The target was a DUF4224 domain-containing protein from Rhodobacterales, possibly just one domain of it, and the binder was a nanobody.

Target sequence: MAQGICRMTPVEVPVLELLMREREKALSPREWKFRLAGYGYEIRDVAGRQMVTKLPENTDLGFLPAQGC

Starting nanobody: QVQLVESGGGLVQAGGSLRLSCAASRSISGFLAMGWYRQAPGKQRELVADIISSGKTAYADSVKGRFTIARDNAKNTAYLQMNSLKPEDTAVYYCNALIRSNYGEELWGQGTQVTVSS

Co-folded model of the target and the binder:
Amino acid sequence: MAQGICRMTPVEVPVLELLMREREKALSPREWKFRLAGYGYEIRDVAGRQMVTKLPENTDLGFLPAQGC
Amino acid sequence: QVQLVESGGGLVQAGGSLRLSCAASRSISGFLAMGWYRQAPGKQRELVADIISSGKTAYADSVKGRFTIARDNAKNTAYLQMNSLKPEDTAVYYCNALIRSNYGEELWGQGTQVTVSS
């Protein structure tokens, strides 16, 4: 499925689905990130990629899909 | 500031093995991800394998079962073990790293040539 350079270790599908459902409910990226903290997730932007991290243990779970991937 | 230096490329017969190394000039314990990309002439650069800080890995379909990525924090090095090499694996292989820092950096190595002859 992934196209050439776009592919990075992805976050698991169930987590991705939760994160995206919450994004649809949120009024802004800031509100979205506050909502995710309540589920124990943090989104970090690094060099144009987004890493999902599980809190409080700070375990990196994988990347969100980039546009065009 | 932080540098990645690849080694281990070369000429190898089909069916052979090579191990690529990517040494970082600083500790890799804070790196978000390290990975290998390759680019053959006339082709787009493609991800071959990556490994994130938690130890999870991903591989291109074309290399699954043949290539293994690993990182050794004590040596500040990532490795790509390439087994059962095929002529279509011929490419320049580039190491890449994403650094969890205040500035969020992406680093590339200089590339190392892998040539697989039949």

The site comprised strand residues R44–V46, R49, M51 and T59–F63, with loop residues I5, R7–P10, E12, A47 and G48. Numbering runs sequentially along each chain, not by an antibody scheme. All structures and binding effects were computed from modelled interfaces, not measured. Each variant was built on the best design so far, the baseline, and compared with it.

When introduced into the binder, K56M and Y59Q severely impaired predicted binding, leaving no reliable pose. In CDR2, K56 had formed a salt bridge with target E12 and hydrogen bonds to the target backbone at P10 and L61, which methionine cannot make. Y59 had bonded to target R7 through its backbone, so its part was less clear.

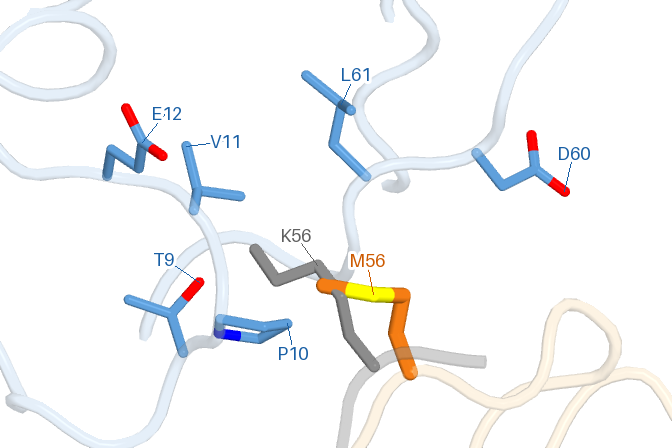
K56M beside target T9, P10, E12 and L61, with the old side chain gray, the new one orange and target residues blue. Only one of the repeated predictions is pictured each time, with dashes for its possible hydrogen bonds; some don't hold up in repeat predictions, and the text doesn't count them.

L32R, D50E and S53T were worth a look, as together they greatly weakened predicted binding. No convincing complex emerged. Arginine put a charge where CDR1's L32 had packed on target V46, M51 and F63. In CDR2, the other substitutions may have disturbed hydrogen bonds from D50 to target T9 and from S53 to target D60.

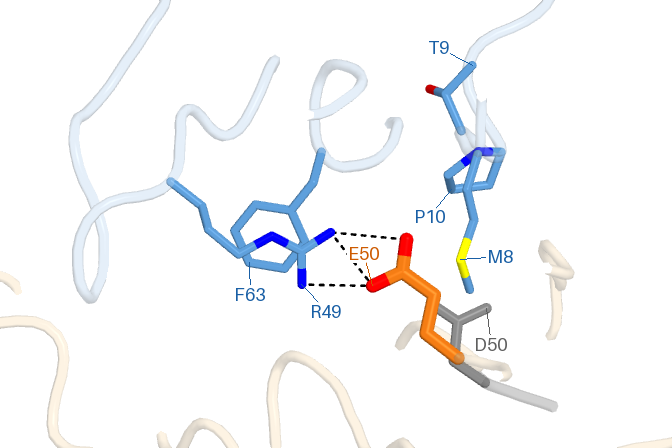
D50E beside target M8, T9 and R49.

Carrying K56I, E105L and E106L, the binder was predicted to interact far more weakly than the baseline, with no dependable pose. Binder E105 had only grazed the target, but replacing K56 and CDR3's E106 removed the charges that paired with target E12 and R49.

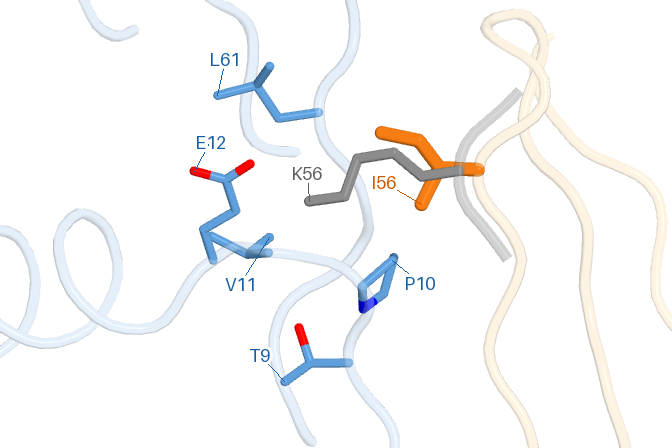
K56I beside target T9, E12 and L61.

With D50L, A58P and G104R in the binder, predicted affinity fell steeply and the docking became uncertain. Leucine could not reproduce D50's hydrogen bonds to target T9, and proline may have distorted CDR2 where A58 lay against that same threonine. In CDR3, G104 had merely brushed target V46 and A47.

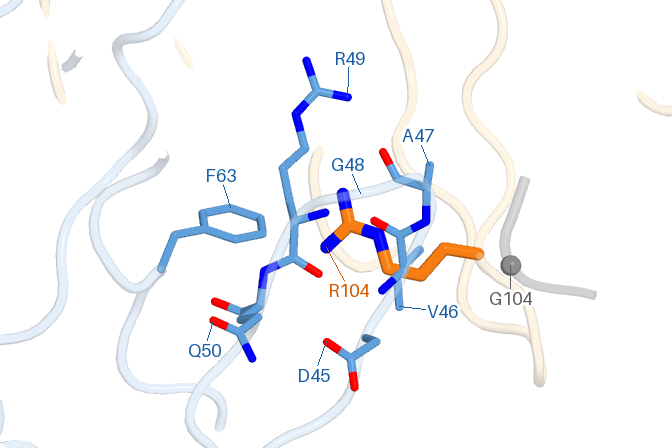
G104R, laid onto the baseline pose, near target V46, A47 and R49.

The takeaway for D50Q and A58Y was that predicted binding deteriorated badly. Without a trustworthy pose I could only infer the cause, but both substitutions enlarged binder side chains at target T9, where room may be scarce.

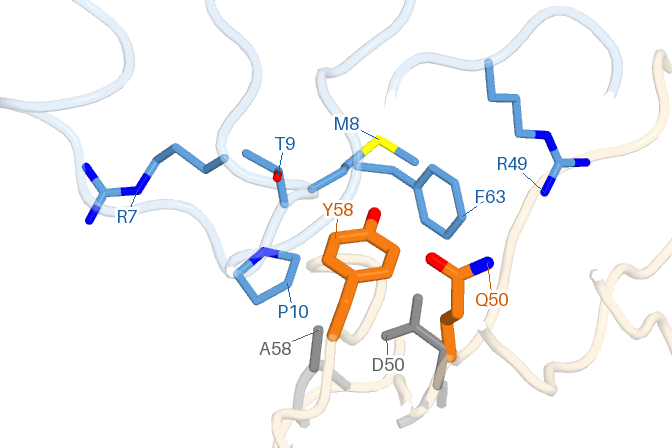
A58Y and D50Q near target R7, M8 and T9.

Once introduced, S53Y and K56Q sharply impaired modelled binding, and the binder could not be placed reliably. A bulky ring replaced the small serine bonded to target D60, while glutamine, though polar, lacked the charge for target E12.

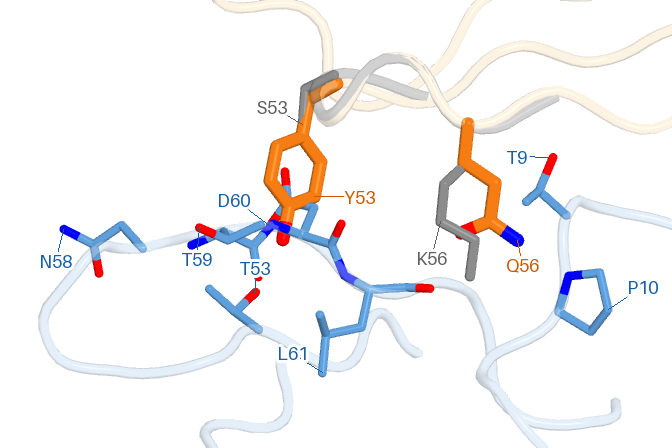
K56Q and S53Y, laid onto the baseline pose, near target T9, D60 and L61.

S53D with L98I merited a look because it cut predicted binding drastically, yielding no credible complex. The new aspartate plausibly repelled target D60. Isoleucine also moved the side-chain branch where CDR3's L98 had packed against target R49 and F63.

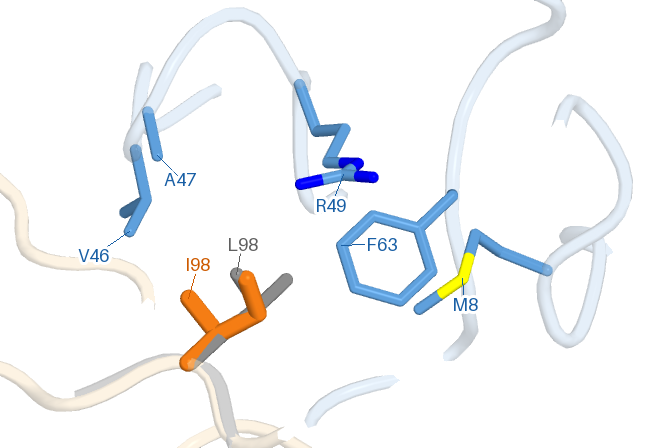
L98I, laid onto the baseline pose, near target V46, R49 and F63.

Carrying L32Y, R100K and E105K, the binder formed a much weaker predicted interaction than the baseline, in no well-defined orientation. Tyrosine may have crowded L32's hydrophobic patch on the target. CDR3's R100 had paired with target D60 while lying near the like-charged target R44, and lysine kept the charge but changed its geometry. E105K reversed a peripheral charge.

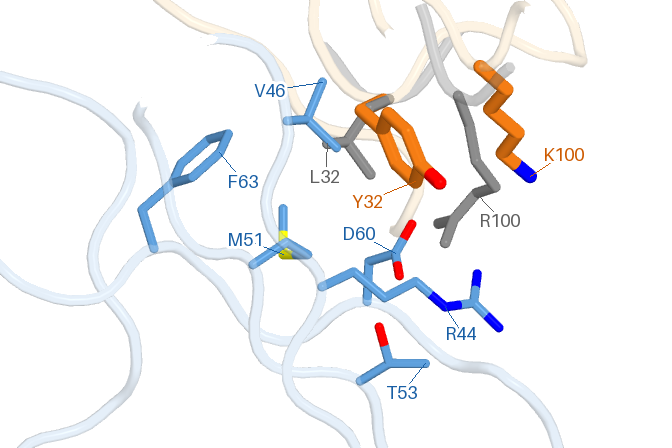
L32Y and R100K, laid onto the baseline pose, near target R44, M51, D60 and F63.

When the binder carried K56M and G104L, its expected affinity dropped a long way and the pose was again unresolved. K56's polar contacts were once more sacrificed, although leucine beside target V46 and A47 could have added a penalty of its own.

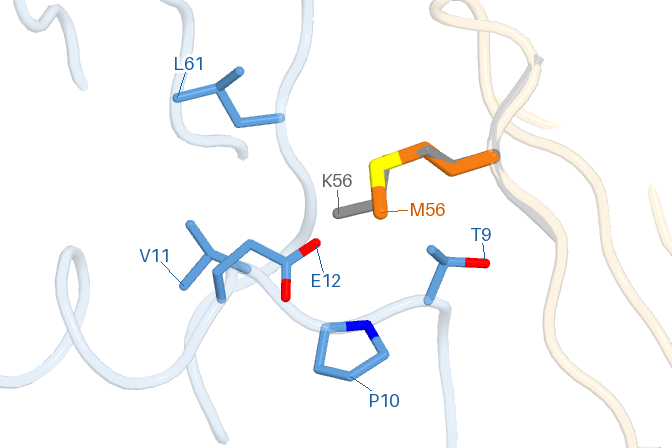
K56M, laid onto the baseline pose, beside target T9, E12 and L61.

For L32Y and R100K alone, the takeaway was much poorer predicted binding, still without a firm pose. E105K had therefore not been needed for the earlier loss, but the tyrosine and lysine remained unseparated. The starting design was still the baseline.

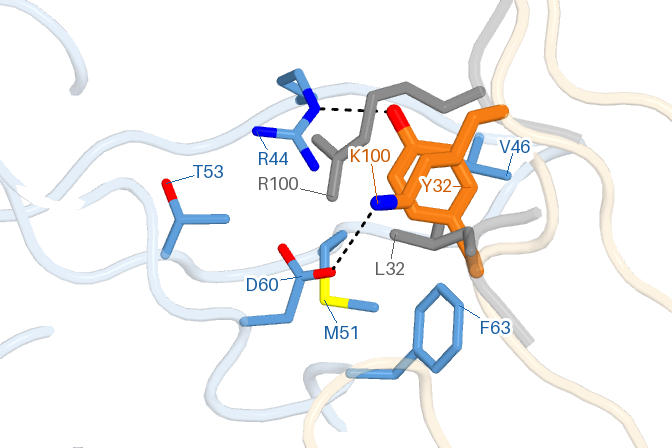
L32Y and R100K near target V46, M51, D60 and F63.

When introduced into the binder, L32A and Y103S improved predicted binding. Alanine packed only on target V46, giving up M51 and F63, and CDR3 position 103 had no steady contact before or after. Elsewhere, binder L47 and A58 gained packing on target M8 as D50 lost it, and binder N96 hydrogen-bonded to target R7. Smaller side chains perhaps let the binder settle differently, though neither substitution could take sole credit. This variant became the baseline.

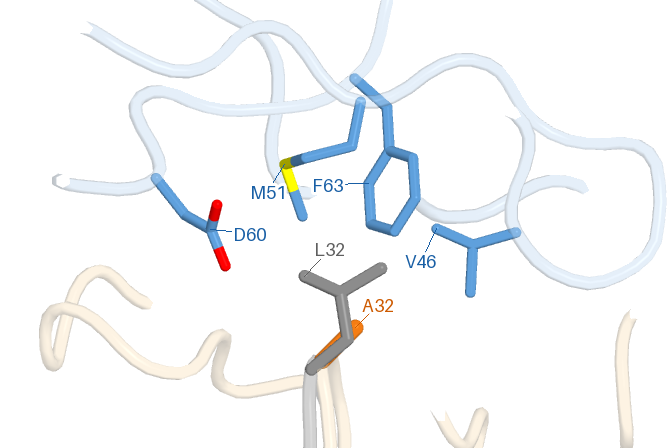
L32A beside target V46, M51 and F63.

T57W, I99P and G104N were worth a look, as they improved predicted binding further. Their own contacts explained little: W57 grazed target T9 as threonine had, P99 lost a faint touch on V46, and N104 skimmed D45, A47 and G48. Binder D50 and L98 gained packing on target M8, and S101 on R44, while A58's contact with M8 and those of N96 and L98 with R7 disappeared. Proline may have helped shape CDR3. All three substitutions were carried into the new baseline.

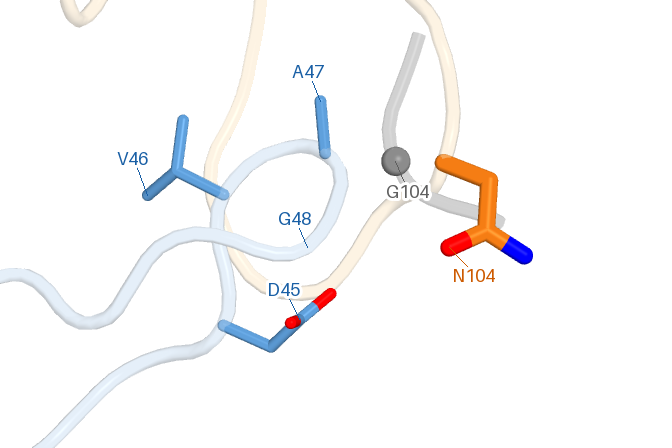
G104N beside target D45, V46, A47 and G48.

Carrying D50E and K56S, the binder was predicted to hold the target far more weakly than the baseline did. E50 reached a salt bridge with target R49 but abandoned the hydrogen bonds to T9. S56 packed on target P10, losing E12 and L61. The bonds from binder S53 to target D60 and from A58's backbone to T9 also went, so the new contacts apparently could not repay a loosened CDR2.

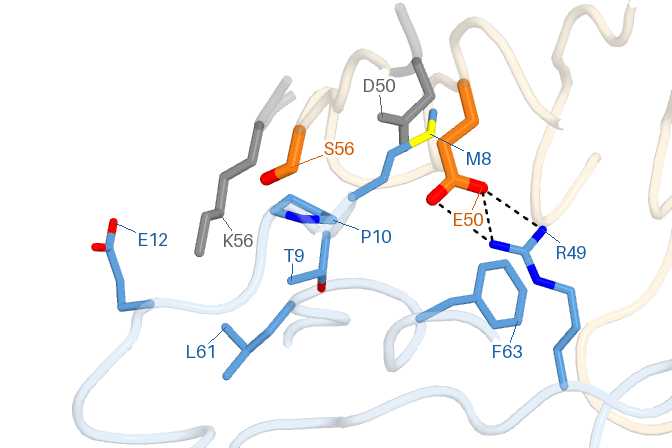
D50E and K56S near target T9, P10, E12 and R49.

With A32N, L98M and S101K, computed affinity fell sharply. Binder N32 gained a hydrogen bond to target R44, but K101 lost serine's packing there, possibly through charge repulsion. M98 kept target M8 and V46 while exchanging R49 for A47. Binder N102's bonds to the backbone of target D45 and E106's salt bridge with R49 vanished, suggesting that CDR3 had shifted.

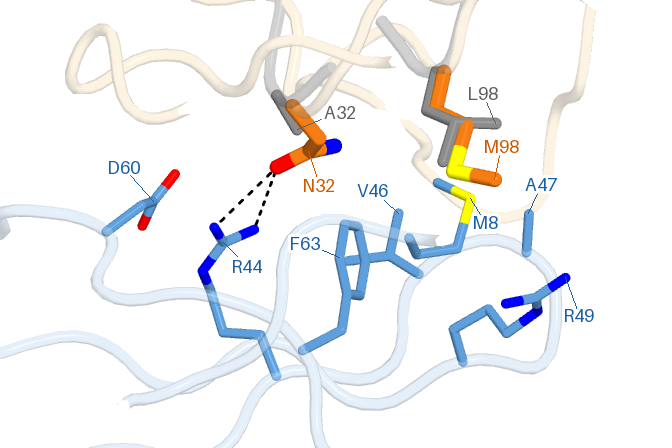
L98M and A32N near target M8, R44, V46 and R49.

The takeaway for D50F and E106Q was a large decline in predicted binding, with no believable pose. Phenylalanine offered target T9 no hydrogen-bonding partner, and glutamine removed the charge facing target R49.

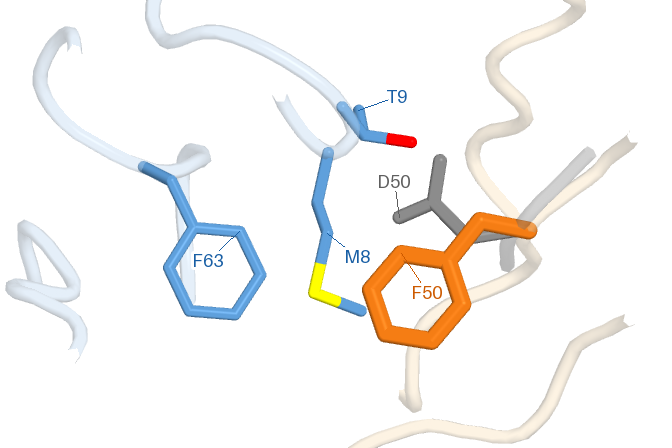
D50F, laid onto the baseline pose, beside target M8, T9 and F63.

Introduced together, D50N and A58F heavily impaired predicted binding and left the binder's placement in doubt. Asparagine kept aspartate's size but not its charge. Phenylalanine added bulk where A58 both packed on target T9 and bonded to it through the backbone, so either substitution could have been responsible.

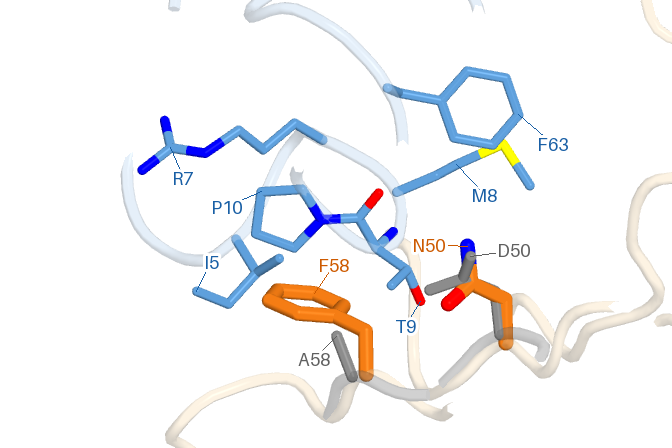
D50N and A58F, laid onto the baseline pose, near target R7, M8 and T9.

S54R, A58V and N104D deserved a look because they reduced predicted binding steeply, giving no reliable complex. Arginine replaced a small CDR2 serine bonded to the backbone of target D60, and valine may have crowded T9. Aspartate brought a negative charge near target D45. The baseline stayed unchanged.

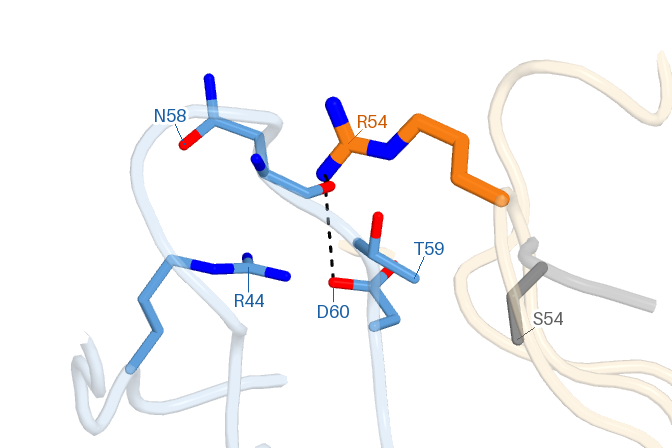
S54R near target R44, T59 and D60.

The best design overall carried L32A, T57W, I99P, Y103S and G104N. It was predicted to bind far better than the start, through a confidently modelled interface.

Final sequence: QVQLVESGGGLVQAGGSLRLSCAASRSISGFAAMGWYRQAPGKQRELVADIISSGKWAYADSVKGRFTIARDNAKNTAYLQMNSLKPEDTAVYYCNALPRSNSNEELWGQGTQVTVSS

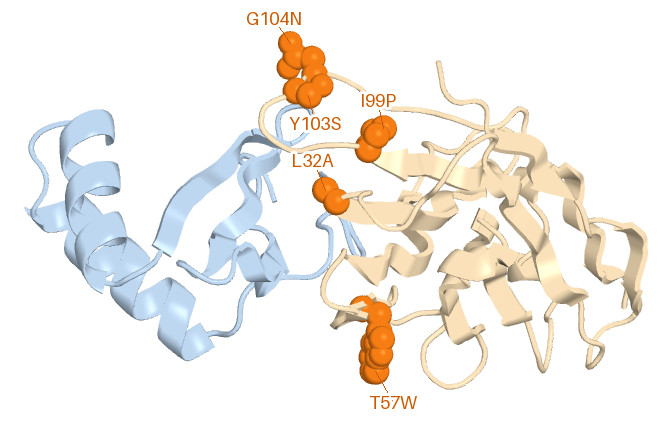
The final complex, with the target pale blue, the binder pale orange and side chains that differ from the start as orange spheres.

For this target, the predictions favored an intact CDR2: aspartate at 50 and alanine at 58 against target T9, small serines at 53 and 54 for D60, and lysine at 56 for E12 and the L61 backbone. Hydrophobic packing came from binder A33 and I52 on target F63, and L47 and L98 on M8. In CDR3, they favored S101 against target R44, backbone hydrogen bonds from N102 and S103 to D45 and A47, and glutamate at 106 opposite R49. Alanine at binder position 32 accompanied a gain, whereas residues larger or more polar than leucine accompanied losses.

The predictions argued against enlarging binder positions 50, 53, 54 or 58, neutralizing D50, K56 or E106, or replacing L98 even conservatively. Since substitutions always came in groups, these remain inferences about individual positions. The predicted gains came from changes around the edges of the interface that left the polar core in place.